Interviewer: The target is a stress-response A/B barrel domain-containing protein from Pseudomonadota: MIRQITLIRFKPKVGTDQIQAMTDGFNGLANIIPTVSRFEFGPDLEIREDTWDYALVIDFPGEEALFAYRDHPTHLSFVDRFMPLIDEVARVQYLVE

The starting nanobody, numbered sequentially rather than by an antibody scheme, is: QWQLVESGGGLVQAGGSLRLSCTASGFLLEDNSNAWYRQTAGNEREWVAFITEDGDTDYAKSVKGRFTISRDNAKNTVYLQMNSLKPEDTAVYYCATAIEDSSWGLRPLYWGQGTPVTVSS

Co-folded model of the target and the binder:
Amino acid sequence: MIRQITLIRFKPKVGTDQIQAMTDGFNGLANIIPTVSRFEFGPDLEIREDTWDYALVIDFPGEEALFAYRDHPTHLSFVDRFMPLIDEVARVQYLVE
Amino acid sequence: QWQLVESGGGLVQAGGSLRLSCTASGFLLEDNSNAWYRQTAGNEREWVAFITEDGDTDYAKSVKGRFTISRDNAKNTVYLQMNSLKPEDTAVYYCATAIEDSSWGLRPLYWGQGTPVTVSS
Repeated sequence: MIRQITLIRFKPKVGTDQIQAMTDGFNGLANIIPTVSRFEFGPDLEIREDTWDYALVIDFPGEEALFAYRDHPTHLSFVDRFMPLIDEVARVQYLVE
Repeated sequence: QWQLVESGGGLVQAGGSLRLSCTASGFLLEDNSNAWYRQTAGNEREWVAFITEDGDTDYAKSVKGRFTISRDNAKNTVYLQMNSLKPEDTAVYYCATAIEDSSWGLRPLYWGQGTPVTVSS
């Protein structure tokens, strides 16, 4: 499987209502990945300084599923709706058992 | 300047057909994924059909078998053939294309202005 970790840093004026709307949107996105074994997301706990604001972890069965998700119109419209909240994104993809 | 212009919307009776067109200028549709979305009042836009760079297509469950997306690369135009129309197909229809344009690998959607479709009983 391919594990994708995405870290999000929000723009300074983004509030908890906007973050909750994004979280609600993520609850629906797992349905467009044919064999999702992991779709996890949530805001940072703010226990330490210098942490990112939000994390997303997805396990894809393979590269084909990863690209199908990226280019799926449901995912694209989600990104379009919530991209204005985002200041920075970091991403890594690696193999898991 | 990048533009998407939809046309072909209008009023049609249930069971009828319409063909929507979306012509791009400033970029090539064939280099990107293209989609049709629709929106009813008070709701978010929902995807209806999409076509990949390679020409693979898929459809929302509610329209599969009735709607067909296609692309004419020579005219830089994507079409939505809508058959067996139902009153629940009434919406503003939008052409959209995801163009890689931002840092961090995000693909913003570029939207047309929309073409209204009304299906009367």

Where do they meet?

Designer: All structures and binding effects here are computed, not measured. The binder's framework and CDR2 meet a helical stretch around target P73, while CDR3 covers target L76, D80 and M83 and reaches the strand from D87 to R91. Each design modifies the best so far, called the reference.

Interviewer: What do R107D and L109K in CDR3 do?

Designer: Predicted affinity falls sharply. Aspartate removes a like charge beside target R70, but lysine puts a charge where leucine packs against target L76, S77 and D80. No reliable pose emerges, so blaming lost packing is an inference.

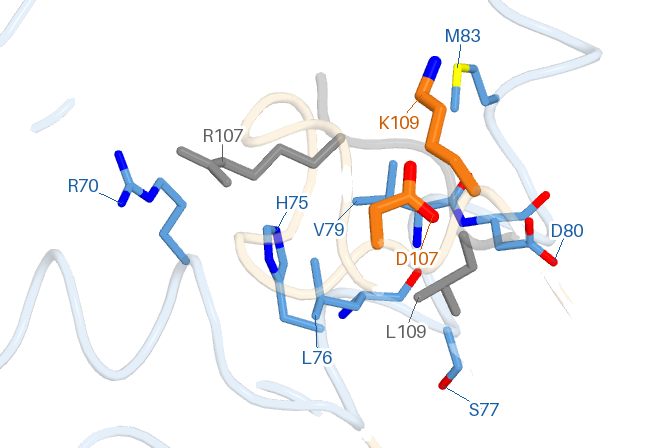
R107D and L109K overlaid on the reference pose, with old side chains gray, new ones orange, and target residues including R70, L76 and D80 blue. Here and below, any dashes link polar atoms that lie close in one sampled model; the text follows the consensus of the predictions, so the two can differ.

Interviewer: And L28I in CDR1 with A98V in CDR3?

Designer: Predicted affinity decreases greatly. Binder L28 has no lasting contact, whereas A98 sits against target L76. Valine may crowd that spot, though the complex is too uncertain to tell.

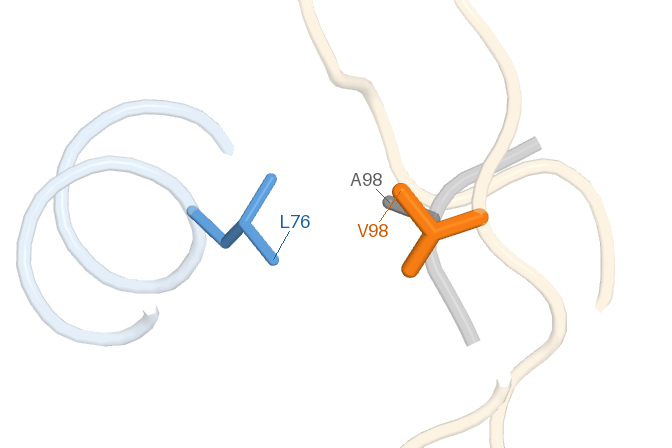
A98V beside target L76.

Interviewer: What about R107Y?

Designer: Predicted affinity rises, making this the reference. Tyrosine rests against target R70, plausibly replacing repulsion with favorable contact between a ring and a cation. Binder Y37 also gains a hydrogen bond to target S77, while binder W47 loses one to target T74.

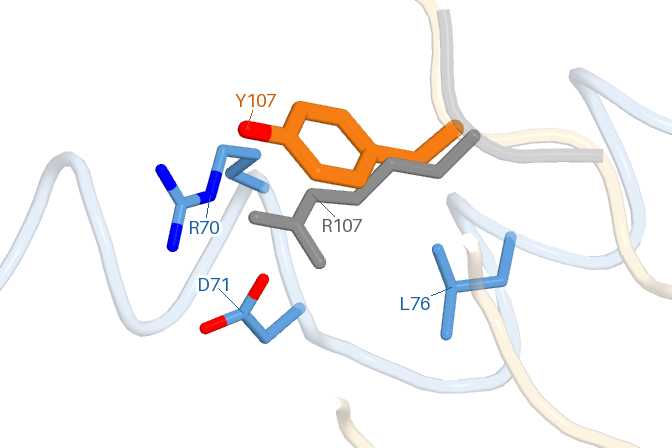
R107Y with target R70, D71 and L76.

Interviewer: How does D101N in CDR3 fare?

Designer: It is predicted to diminish binding severely. Binder D101 has no steady partner on the target, so contacts don't explain this. Its charge might help shape the loop.

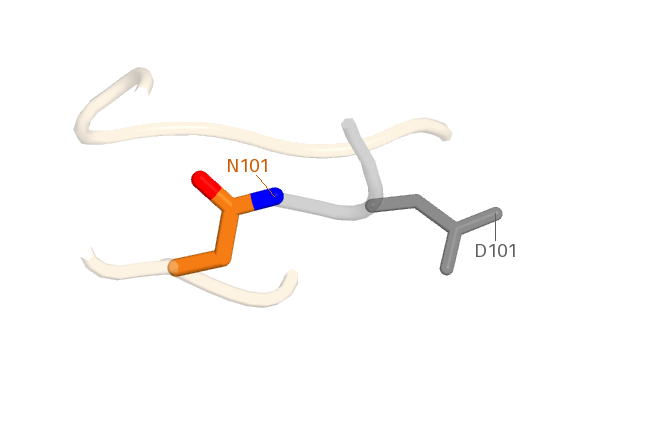
D101N overlaid on the reference pose.

Interviewer: And S103R with W104L, in the same loop?

Designer: Predicted affinity falls steeply. Binder S103 makes no regular contact, but W104 lies along target D87, E88 and V89, with a backbone hydrogen bond to R91. The pair may unsettle that arrangement; no dependable pose remains.

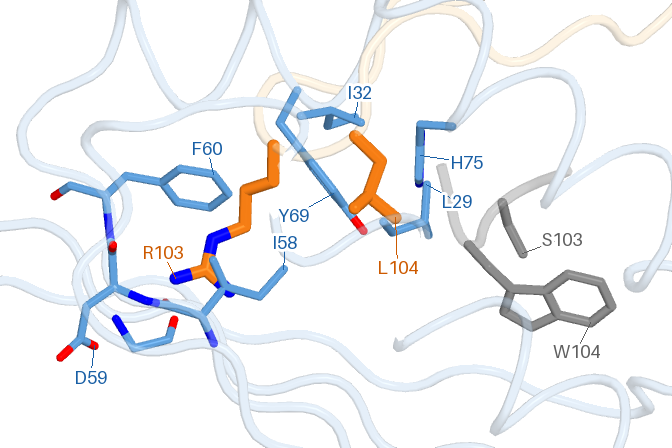
S103R and W104L on the reference pose, with target residues including L29, F60 and Y69.

Interviewer: What comes of A98S with Y107I?

Designer: Predicted affinity decreases. Isoleucine keeps contact with target R70 and adds L76, but serine only grazes L76. A polar hydroxyl may suit that leucine less than alanine does, although losing the tyrosine ring could also matter.

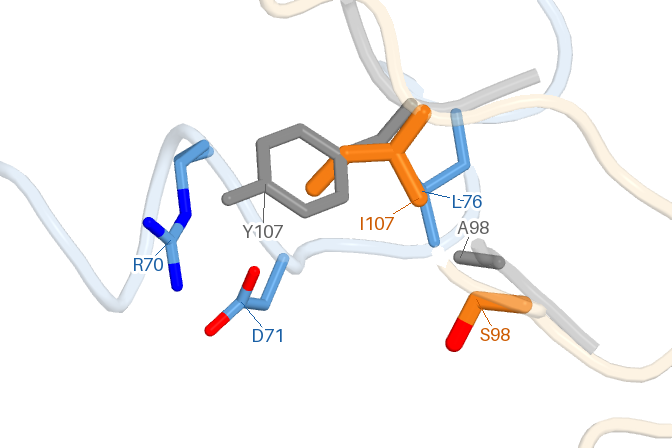
A98S and Y107I with target R70, D71 and L76.

Interviewer: And A98E with L109V?

Designer: There is a large fall in predicted affinity, and no trustworthy pose. Both original residues touch target L76. Glutamate would bring charge to that nonpolar patch, and valine has less reach than leucine.

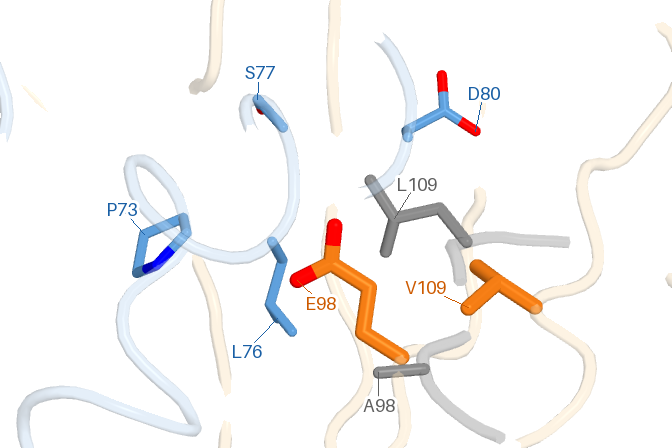
A98E and L109V on the reference pose, with target P73, L76, S77 and D80.

Interviewer: What about W104Y and L109Y?

Designer: They are predicted to diminish binding greatly, leaving the placement uncertain. Tyrosine could fit the target strand differently from tryptophan, or be too bulky where leucine meets target L76 and D80.

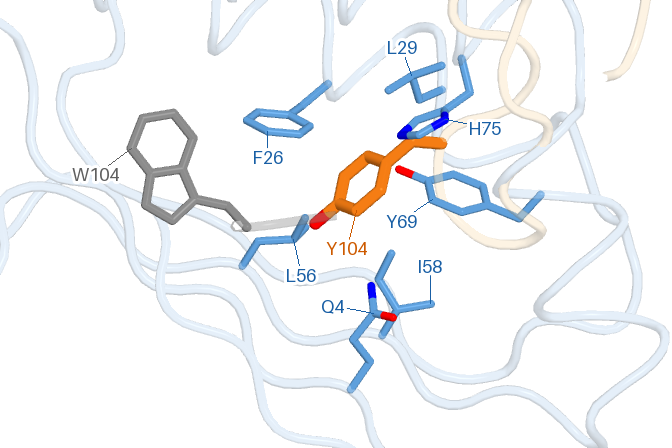
W104Y on the reference pose, with target residues including F26, L29 and Y69.

Interviewer: And F50L in CDR2 with L106N in CDR3?

Designer: Predicted affinity decreases sharply. Binder F50 covers target D71 and P73, and binder L106 meets target M83 and V89. With no settled pose, I can only infer a cost from removing the ring, making a hydrophobic contact polar, or both.

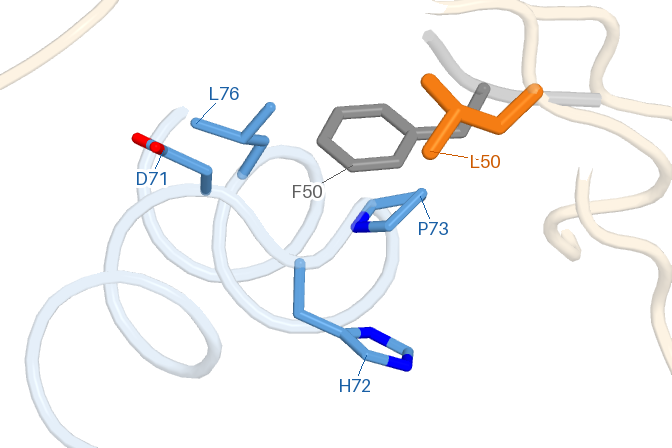
F50L with target D71, H72, P73 and L76.

Interviewer: How about D56S in CDR2 with Y107N?

Designer: Predicted affinity falls. Binder position 56 has no stable contact either way. Asparagine merely brushes target R70, D71 and L76, so losing tyrosine's packing is the likelier cause.

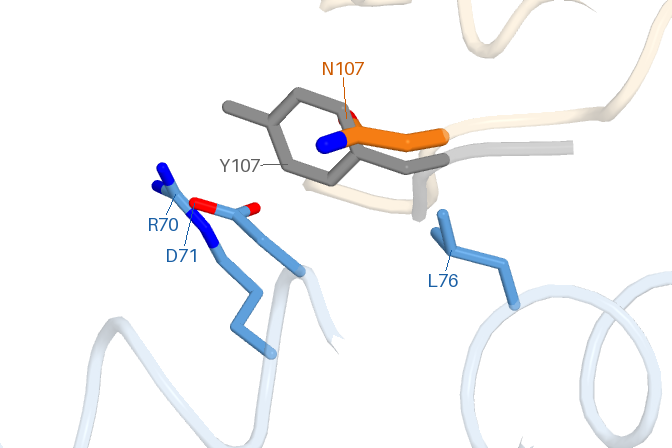
Y107N with target R70, D71 and L76.

Interviewer: And F50R with Y107P?

Designer: Predicted affinity falls a long way, with no convincing pose. The design gives up aromatic rings against target P73 and R70, and proline may also distort CDR3.

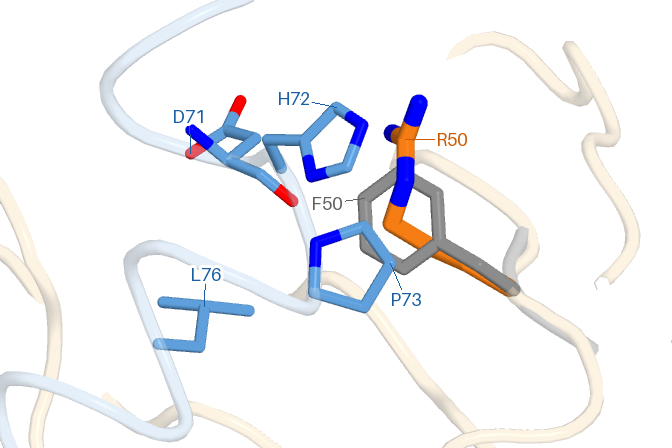
F50R on the reference pose, with target D71, H72, P73 and L76.

Interviewer: What do G105I and Y107V do?

Designer: This CDR3 pair is predicted to diminish binding heavily. Glycine just skims target R91, where isoleucine may not fit, and valine offers target R70 less surface. The model is too uncertain to separate these explanations.

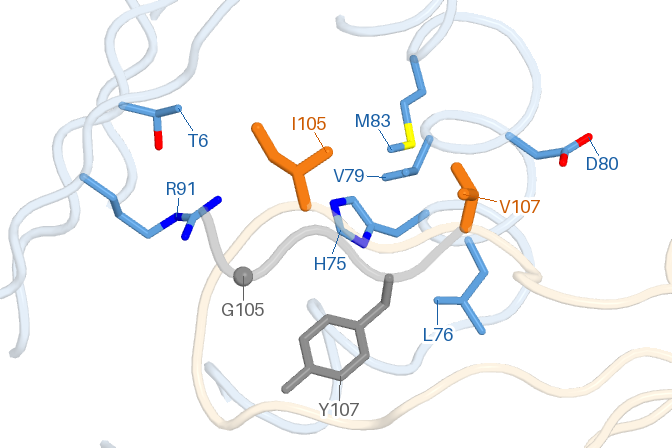
G105I and Y107V on the reference pose, with target residues including L76, M83 and R91.

Interviewer: And W104H with L109Y?

Designer: Predicted affinity decreases steeply, without a clear pose. Histidine offers the target strand a smaller ring, and tyrosine again replaces the leucine against target L76 and D80. Either could be responsible.

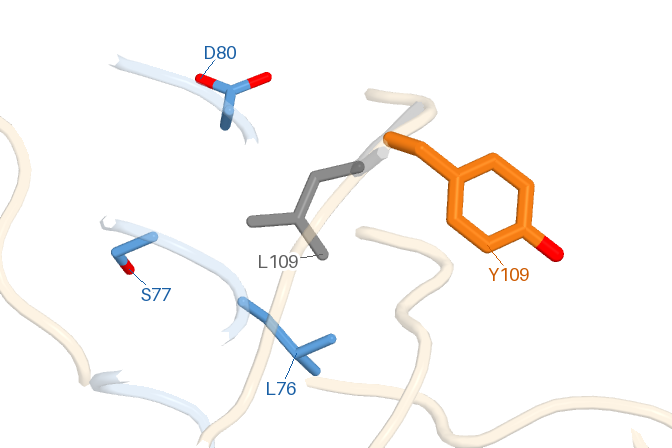
L109Y on the reference pose, with target L76, S77 and D80.

Interviewer: What about S33N in CDR1 with W104K?

Designer: Predicted affinity falls greatly, and the binder's position is unresolved. Binder S33 hardly reaches target D71. Lysine might seem suited to target D87 and E88, but may replace tryptophan's packing poorly.

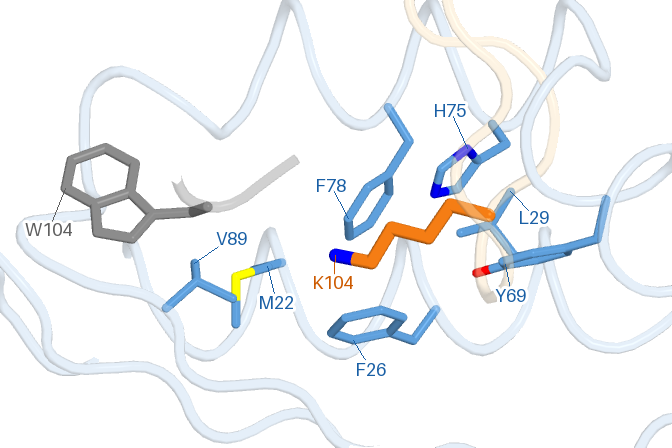
W104K on the reference pose, with target residues including Y69, F78 and V89.

Interviewer: And W104L with Y107D?

Designer: These are predicted to diminish binding. Leucine touches target M83 and E88, but the backbone bond to target R91 disappears. Aspartate forms a salt bridge with target R70 yet sits near target D71, whose like charge may offset it.

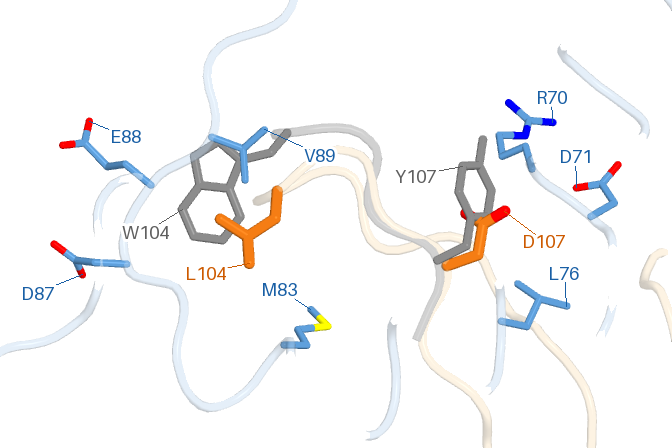
W104L and Y107D with target residues including R70, D71, M83 and E88.

Interviewer: How do F50H and W104R fare?

Designer: A large decrease in predicted affinity follows, with no credible pose. The side chains facing target P73 and V89 both become more polar, which probably weakens packing.

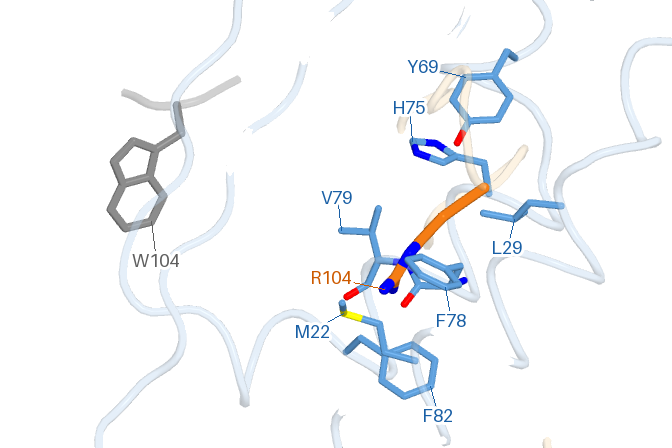
W104R on the reference pose, with target residues including F78, V79 and F82.

Interviewer: And W104L with Y107R?

Designer: Predicted affinity increases, and this becomes the reference. Leucine nestles against target M83, I86, E88 and V89, keeping the backbone bond to R91, and binder G105 adds another. Arginine remains near the like charge of target R70, but packs against it and forms a salt bridge with target D71.

Since arginine is the starting residue, this design differs from the start only by W104L, so leucine helps in that setting. With leucine in place, arginine also outranks aspartate at 107.

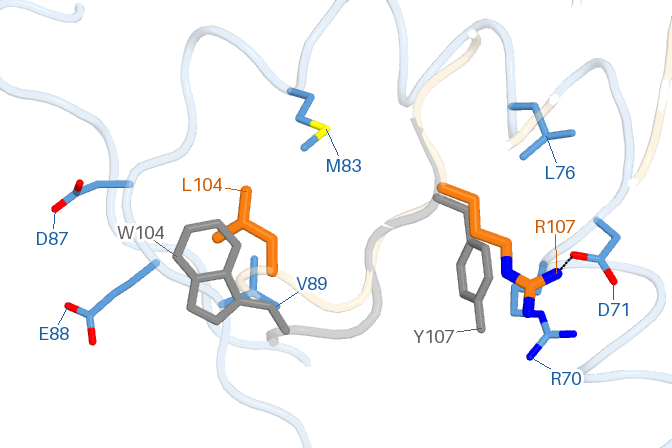
W104L and Y107R with target residues including R70, D71, M83 and V89.

Interviewer: What about S103R with P108G in CDR3?

Designer: They are predicted to boost binding greatly, and both are kept. Arginine hydrogen-bonds to the backbone of target D87, despite the nearby positive charge of target K11. Glycine gives up proline's contact with target M83 and only skirts L76, V79 and D80, but its flexibility may let the loop settle better. Neither mutation can be credited alone.

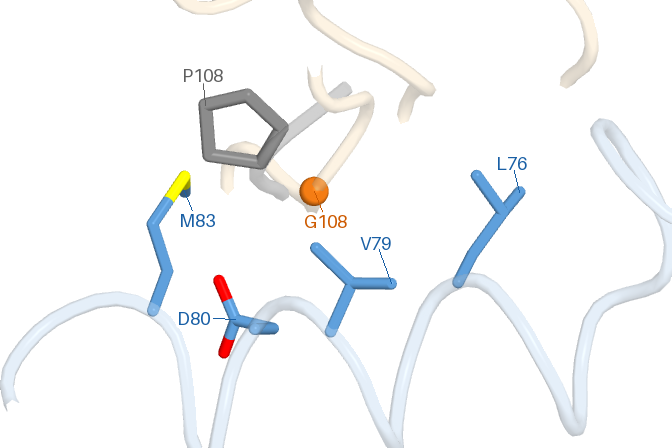
P108G with target L76, V79, D80 and M83.

Interviewer: Which design ranks highest overall?

Designer: That one, carrying S103R, W104L and P108G. Its interface is confidently modelled, and its predicted affinity is far above the start's: QWQLVESGGGLVQAGGSLRLSCTASGFLLEDNSNAWYRQTAGNEREWVAFITEDGDTDYAKSVKGRFTISRDNAKNTVYLQMNSLKPEDTAVYYCATAIEDSRLGLRGLYWGQGTPVTVSS

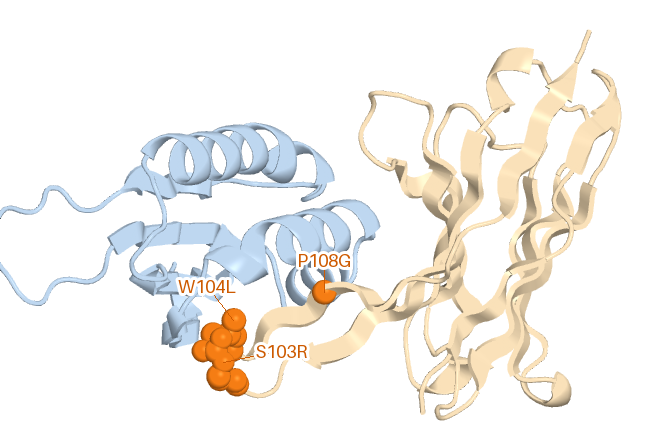
The final complex, with the target pale blue, the binder pale orange, and side chains differing from the start as orange spheres.

Interviewer: What does this target want from a binder?

Designer: The predictions favor aromatic binder residues Y37, W47 and F50 around target P73, a small alanine at 98 against target L76, and leucines at 104, 106 and 109 across target L76, V79, M83 and V89. Polar contacts frame this packing: binder E44 pairs with target R81, binder W111 bonds to target D80, and binder positions 104 and 105 make backbone bonds to target R91.

At binder position 107, they favor tyrosine alongside W104 or, better, arginine alongside L104, especially with R103 and G108 added together. Context matters, since R103 and L104 fare badly with Y107 and P108.

They disfavor D101N and every design replacing binder F50, A98, G105, L106 or L109, though those replacements all come paired with another mutation. Above all, they suggest avoiding added charge, polarity or bulk against the target's nonpolar patch.